Side-chain swaps in a nanobody against a DUF1330 protein

The target was a DUF1330 domain-containing protein from Rhodobacterales.

Target sequence: MAYVYVNLVLEDPETMAAYREKAGAALQKHGAKPLVSTPQQTVIEGTRDETGIGVILQFPDVEAAKAWIEDPELQETHALRRAAGQSAITLLA

Starting nanobody, numbered sequentially along the chain: EVQLLESGGGEVQPGGSLRLSCAASGFTFDNGLMSWYRQAPGKQREWVSTIDWGGRTFYAESVKGRFTISRDNAKNTLYLQMSSLRAEDTAVYYCAKEDPESPEFFVKGDLYWGQGTLVTVKP

Predicted structure:
């Protein structure tokens, strides 16, 4: 199992909605599922960049996560996510 | 059960003002991502404004400076203050809700909708 942390500071709710209509199929294509979504990220220790919606995604393995982000058929979908706000995605391998 | 009930629509002259309300129930209102959409006759539904759980507000370019979205968490109510109304603002206005605490929020585009309230700006 591989886990991916998403931090998205929302800037364009309309574009976020458009992304969300496509995101489920894109993740399912690579065997991923959402485990956590929350607007309530609290920094318990240290400092970090601005937080927004925090998401934990589970992939079958690291290769699936990389295939998801690099999939040529999903680049338009990924562009919608990046247009919706400040999207930072970290693979926890 | 989620329920969203809009009110406050009506007829108004160009340049006039209206305040729309949306009474919400069946969910934790304070955490909701709340929006207004509108649909004019013969057109697709379009996004108008959003207010998030922290009170940040977002507006479509066509309404910036004229419309103000707000929320009253104590009353579970979303508002849209509309001013400087124009004929092109004529539409049915819908309250909509998304749940950012649902694990499916990031991957599912479904919105919960109210029944709408009609705003008519006379020519």
């Amino acid at each position: 199992m591989a886990y991916v942390y998403v931090n998205l500071v929302l800037e364009d709710p309309e574009t976020m909605a458009a992304y969300r209509e496509k995101a489920g199929a894109a993740l399912q294509k690579h065997g991923a599922k959402p485990l956590v979504s929350t607007p309530q990220q609290t920094v318990i220790e240290g400092t970090r960049d601005e937080t927004g919606i925090g998401v934990i995604l589970q992939f079958p393995d690291v290769e699936a996560a990389k295939a998801w982000i690099e999939d040529p058929e999903l680049q338009e979908t990924h562009a919608l996510r990046r247009a919706a706000g400040q999207s930072a995605i970290t693979l926890l391998a | 059960e989620v329920q969203l009930l809009e009110s406050g629509g009506g007829e108004v002259q160009p340049g006039g003002s209206l305040r729309l309300s949306c009474a919400a129930s069946g969910f934790t209102f304070d955490n909701g991502l709340m929006s207004w959409y509108r649909q004019a006759p013969g057109k697709q539904r379009e996004w108008v404004s959003t207010i998030d759980w922290g009170g940040r507000t977002f507006y479509a370019e066509s309404v910036k400076g004229r419309f103000t979205i707000s929320r009253d968490n104590a009353k579970n109510t979303l508002y849209l203050q509309m001013s400087s109304l124009r004929a092109e603002d004529t539409a049915v206005y819908y309250c909509a809700k998304e749940d950012p605490e649902s694990p499916e929020f990031f991957v599912k585009g479904d919105l919960y909708w109210g029944q709408g309230t009609l705003v008519t700006v006379k020519p």

All structures and binding outcomes described here were predicted by computer, and none was measured.

The first round tried F106K in the binder's CDR3 loop: probably a far worse binder. F106 had nestled among target V6, M16, Y19 and V55, whereas the lysine variant could not be placed on the target with any confidence. A likely reason is that burying a charged amine among nonpolar side chains costs it its water and offers little in return. The starting design remained the current lead.

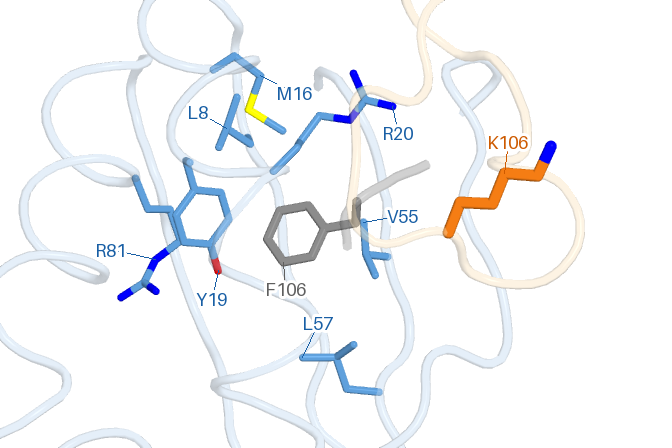
F106K laid onto the earlier design's pose, with the old side chain gray, the new one orange and target residues, including M16, Y19 and V55, blue. Here and below, any dashes link polar atoms that lie close in one sampled model; the discussion ignores those that don't recur across predictions.

Introduced into the current lead, the CDR2 swap R56M produced no net change in predicted binding. Arginine had donated a hydrogen bond to the backbone of target L10, while methionine, which has no side-chain donor, found no lasting partner. Elsewhere, binder N31 gained a hydrogen bond to target Q40. Either the lost bond mattered little or the new one offset it. The swap was not kept.

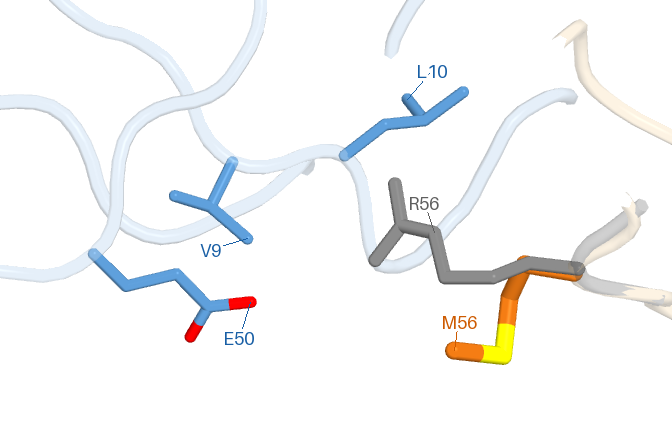
R56M beside target V9, L10 and E50.

With N31D, in CDR1, modelled binding was essentially unaffected. The asparagine had only grazed target Q40, and the similarly sized aspartate only grazed target P39. A side chain so loosely engaged can presumably keep a new charge in water, at little cost and for little gain. The lead retained N31.

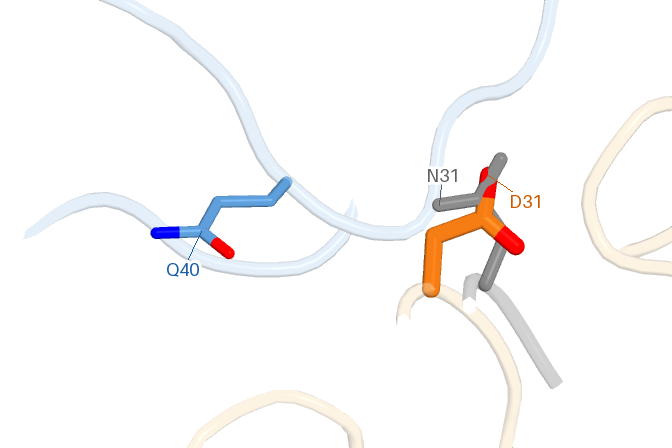
N31D near target Q40.

Introducing F105W into CDR3 raised the binder's predicted affinity. Phenylalanine had rested against target R20 and I53, with its backbone hydrogen-bonded to R20. Tryptophan preserved all of this and also reached target M16, while the neighbouring binder residue F106 picked up target L57. The larger ring probably covered more nonpolar surface without disturbing the loop's existing hold. This variant became the current lead.

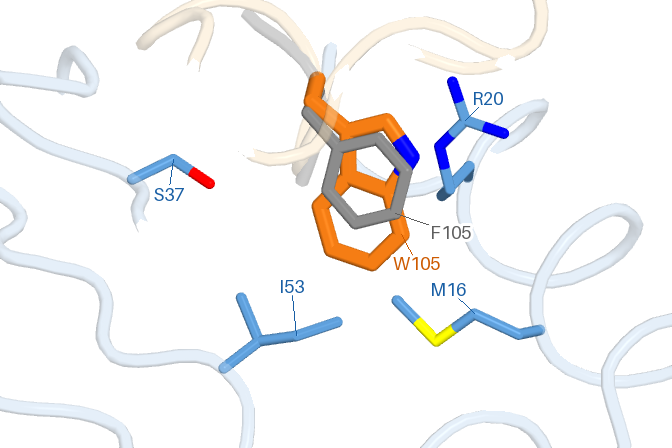
F105W among target M16, R20, S37 and I53.

Next came V107I, also in CDR3: probably a neutral change. Valine had touched target G24 and P34 and shared a main-chain hydrogen bond with G24. Isoleucine, longer by a carbon, touched both and added target A23, but that hydrogen bond disappeared, as did one between the backbones of binder G109 and target R20. Extra packing may have been cancelled by poorer backbone pairing, and V107 stayed.

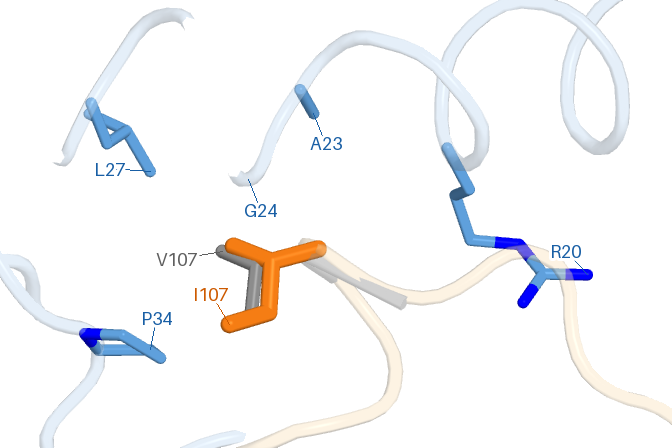
V107I with target R20, A23, G24, L27 and P34.

Placed in CDR2 of the current lead, F58P produced a large loss in computed binding. The phenylalanine had lain across target E11 and P13, but proline reached only E11. Binder W47, T50 and W53 also lost their respective contacts with target E14, P13 and I53. A new contact between binder W53 and target Q40 and a salt bridge from binder R56 to target E50 did not compensate. Removing the aromatic ring, perhaps compounded by proline's backbone constraints, seemed to unsettle the surrounding patch. The swap was dropped.

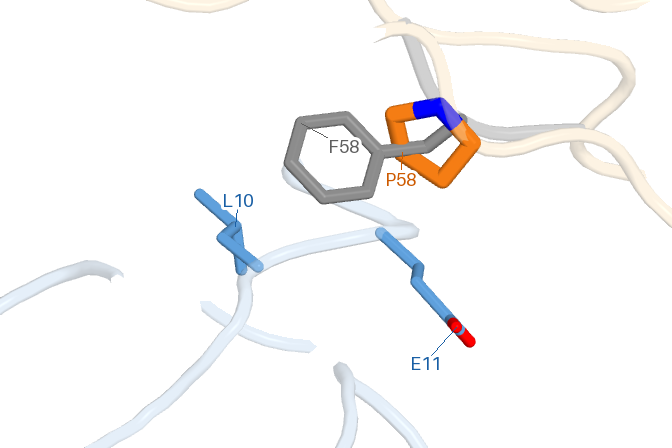
F58P near target L10 and E11, with the old binder laid onto the new pose.

As for D110E in CDR3, predicted binding stayed about the same. Aspartate had merely brushed target R20, whereas the glutamate residue formed a hydrogen bond to it. That bond came from the binder's backbone, however, and the longer acidic side chain made no salt bridge, which may be why it brought no clear benefit. D110 was retained.

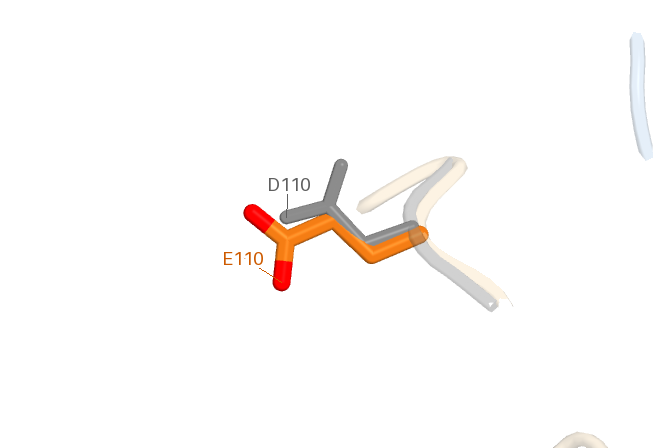
D110E, with no target residue close enough to be drawn.

Introducing K108W into CDR3 lowered the expected affinity. Both residues hydrogen-bonded to target R20 through the binder's backbone. Tryptophan also leaned on target G24, but binder V107 lost its own packing there. The bulky ring may simply have displaced a neighbour that fitted better, so a new contact is worth weighing against what vanishes around it. The lead kept K108.

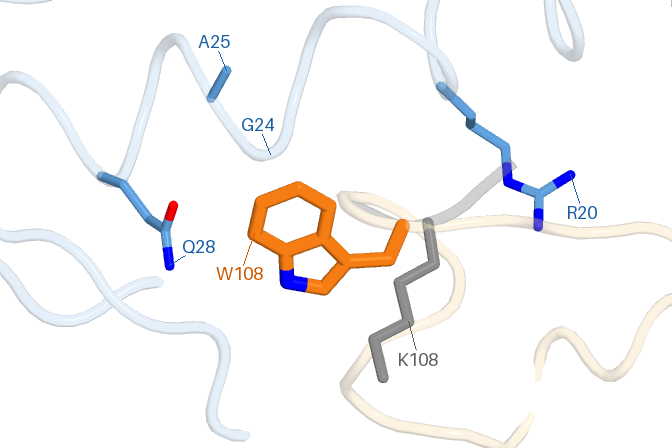
K108W beside target R20, G24, A25 and Q28.

The following round returned to CDR2 with R56K: probably neutral for binding. Lysine kept the positive charge and reproduced arginine's hydrogen bond to the backbone of target L10. Since methionine had also been tolerated without that bond, this position appeared to accept long side chains of differing chemistry. The current lead was unchanged.

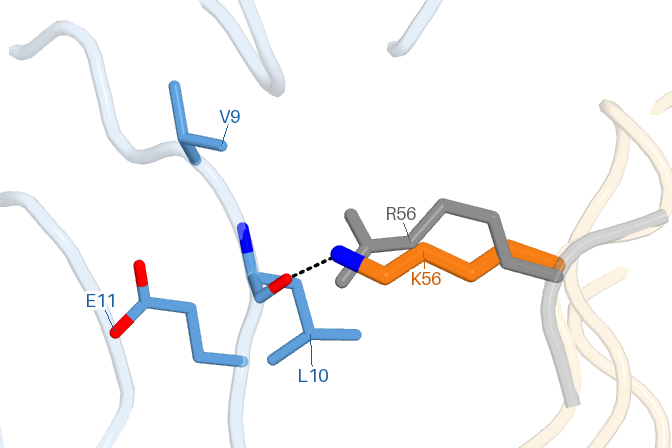
R56K alongside target V9, L10 and E11.

Made in the current lead, F106W produced a gain in predicted binding. This CDR3 residue kept its contacts with target M16, Y19 and V55, gave up target V6 and L57, and reached target P34. It also formed a hydrogen bond to target S37, something tryptophan's ring NH allows and phenylalanine's ring does not. The main-chain bond to target G24 passed from binder V107 to W106, and binder P103 gained contacts with target P34 and V36. Backbone bonds from binder P100 to target T38 and from binder G109 to target R20 were lost.

Taken with the lysine result, this suggested a pocket that suits a large aromatic group and can use an uncharged donor. F106W was carried forward alongside F105W.

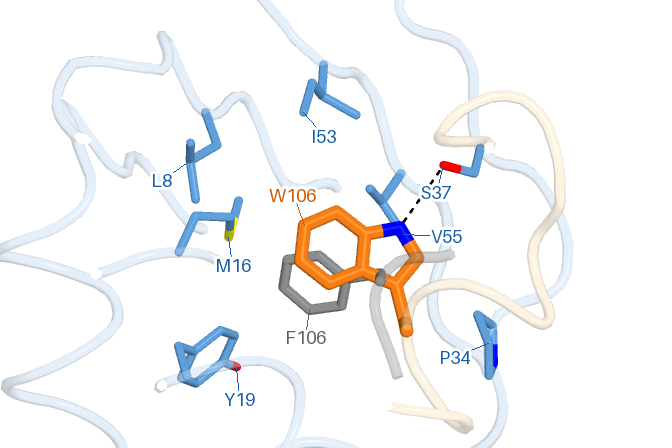
F106W surrounded by target residues including M16, Y19, P34, S37 and V55.

In the case of F58V, modelled binding suffered badly. Like proline at this CDR2 position, valine held on to target E11 but fell short of P13. Binder L33 and W53 lost touch with target L10 and I53, respectively, and binder N31 lost the hydrogen bond it made to target Q40 in the current lead. Binder R56 gained contact with target V9 and a salt bridge to target E50, to no avail. Valine lacks proline's backbone constraints, so the missing aromatic ring looked like the common cause. F58 stayed.

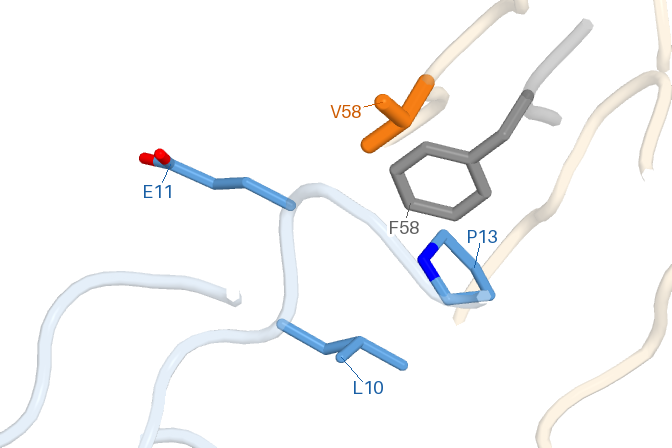
F58V next to target L10, E11 and P13.

Introducing W53P into CDR2 sharply lowered predicted affinity. The binder's tryptophan had spanned target P39 and I53 and donated a hydrogen bond to the P39 backbone. Proline sat against target P39 and Q40, without that bond or the reach to I53. Hydrogen bonds from binder N31 to target Q40 and from binder P100 to target S37 also went, although some packing appeared elsewhere. A small, rigid residue probably could not bridge this surface, and the swap was discarded.

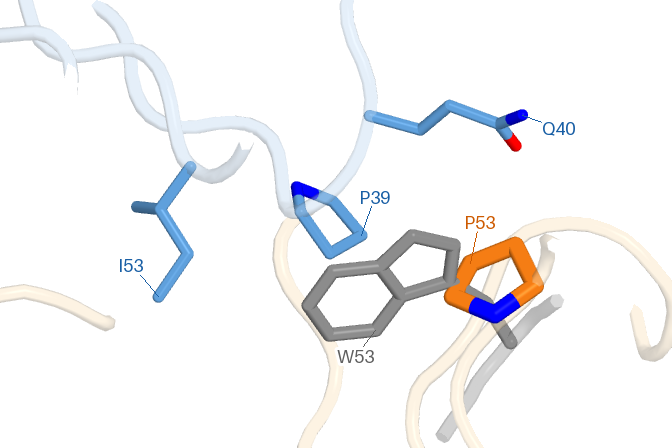
Binder swap W53P with target P39, Q40 and I53.

Then came P100G in CDR3: probably a much weaker binder. Proline had pressed against target P39 while its backbone accepted a hydrogen bond from target S37. Glycine made no persistent contact. Binder P103 and W105 now engaged target S37, but binder W53 lost its hydrogen bond to target P39, and binder E101 lost its contact there. Proline plausibly supplied both a nonpolar surface and the stiffness to hold the loop in shape, and it remained in the lead.

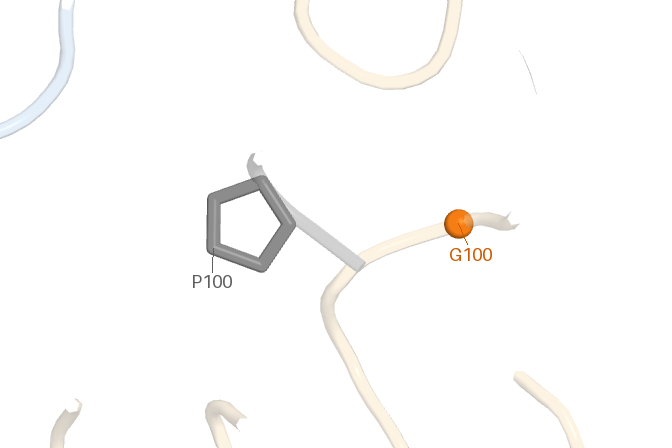
P100G, with the old binder laid onto the new pose and no target residue near enough to be drawn.

Put into the current lead, F58L produced a steep loss in computed binding. Leucine kept the CDR2 contacts with target E11 and P13 and added L10, while binder W106 gained target V6, L8 and R81. The contacts at the swapped position therefore did not explain the result. Binder L33, T50 and W53, however, parted from target L10, P13 and I53, respectively. The contact between binder W53 and target I53 had also vanished with proline and valine, suggesting that the flat ring of F58 helped seat other residues. The swap was not kept.

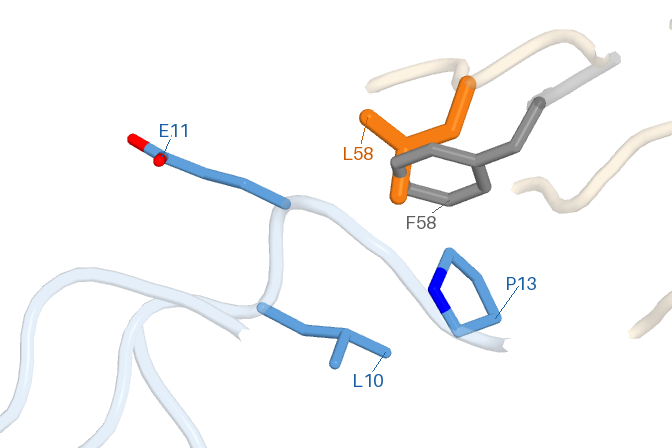
F58L beside target L10, E11 and P13.

With W53H in CDR2, predicted binding fell heavily. Histidine touched only target Q40, giving up tryptophan's packing against target P39 and I53 and its bond to the P39 backbone. Binder N31 lost its hydrogen bond to target Q40, and binder P103 came away from target V36. Histidine is aromatic and can donate a hydrogen bond, so this result and the proline one together pointed to tryptophan's size and nonpolar area. W53 stayed.

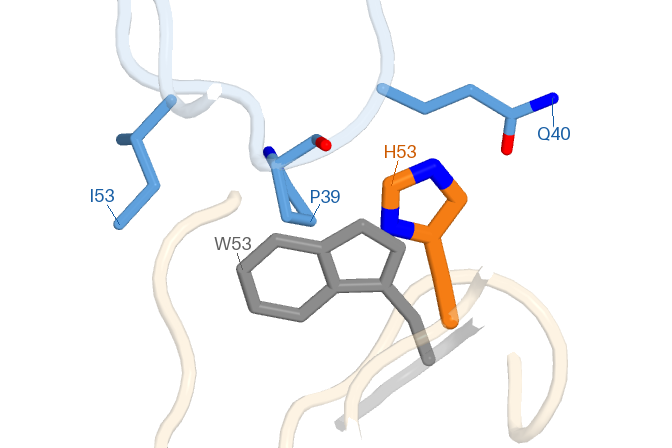
Binder swap W53H near target P39, Q40 and I53.

Introducing N31L into CDR1 raised the expected affinity. Asparagine's hydrogen bond to target Q40 gave way to leucine lying against both P39 and Q40, although binder W47 lost contact with target P13 and binder E101 with target P39. An exposed hydrogen bond competes with water, so covering the nonpolar proline ring may have been worth more. Aspartate, tried in the starting design, had hardly reached that ring. N31L joined the current lead.

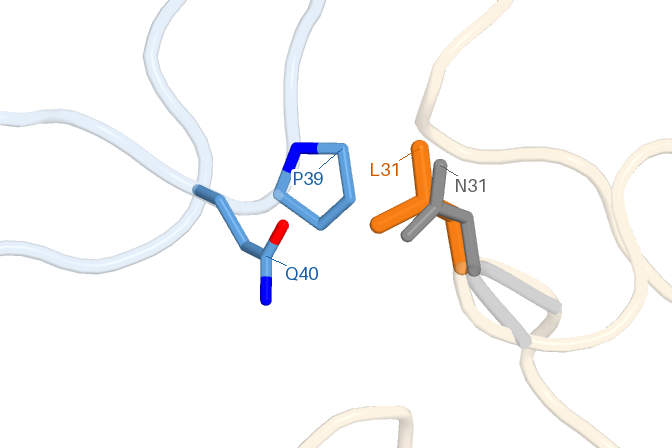
N31L with target P39 and Q40.

Another CDR3 round tried P100N: probably a far poorer binder. Asparagine only skimmed target P39, where proline had packed, and the backbone hydrogen bond to target S37 was gone. Binder L31 also lost target P39, and binder W106 gained target V6 and I53 while losing P34 and its main-chain bond to G24. As with glycine, the effects spread beyond the swapped residue, consistent with proline organizing the loop. The swap was dropped.

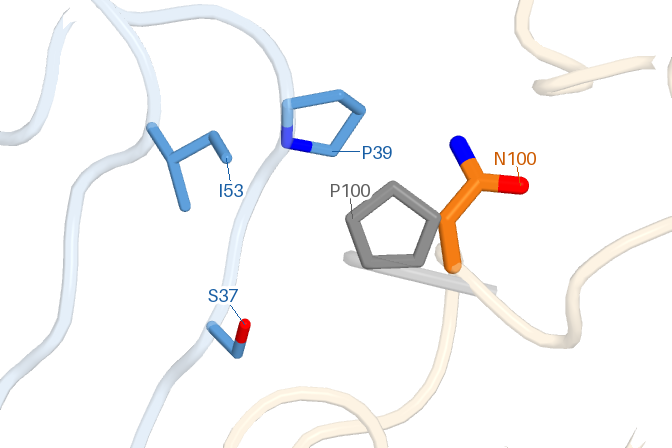
P100N near target S37, P39 and I53.

The best design overall combined N31L, F105W and F106W. It was predicted to bind far better than the starting nanobody, and its interface was modelled with confidence.

Final sequence: EVQLLESGGGEVQPGGSLRLSCAASGFTFDLGLMSWYRQAPGKQREWVSTIDWGGRTFYAESVKGRFTISRDNAKNTLYLQMSSLRAEDTAVYYCAKEDPESPEWWVKGDLYWGQGTLVTVKP

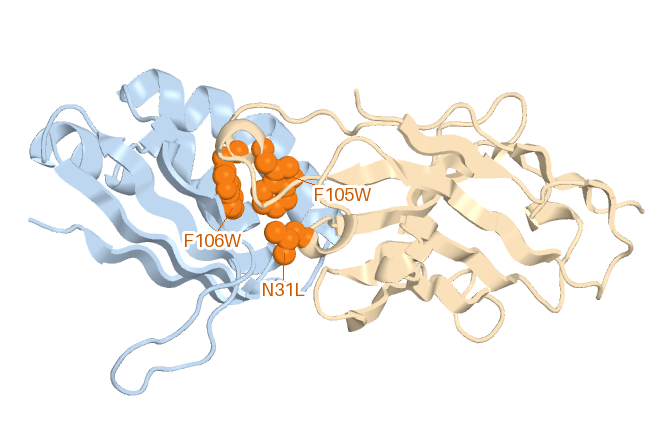
The whole final complex, with the target pale blue, the binder pale orange and the side chains that differ from the start as orange spheres.

Against this target, the predictions favored large aromatic side chains in CDR3. Binder W105 covered target M16, R20 and I53, while binder W106 lay among target M16, Y19, P34 and V55 and hydrogen-bonded to S37. Around target P39, they favored a nonpolar leucine at binder position 31, a full-sized tryptophan at 53 and a rigid proline at 100. Over target E11 and P13, they preferred phenylalanine at binder position 58 to every aliphatic replacement tried. Target R20 was held by a salt bridge from binder E98, whose contribution was not tested, and by the backbones of binder W105 and K108.

The swaps tried at binder positions 56, 107 and 110 made little predicted difference. The changes to avoid in the binder, by these predictions, were a lysine in the nonpolar pocket at 106, smaller residues at 53 or 58, loss of the proline at 100, and a bulky ring at 108.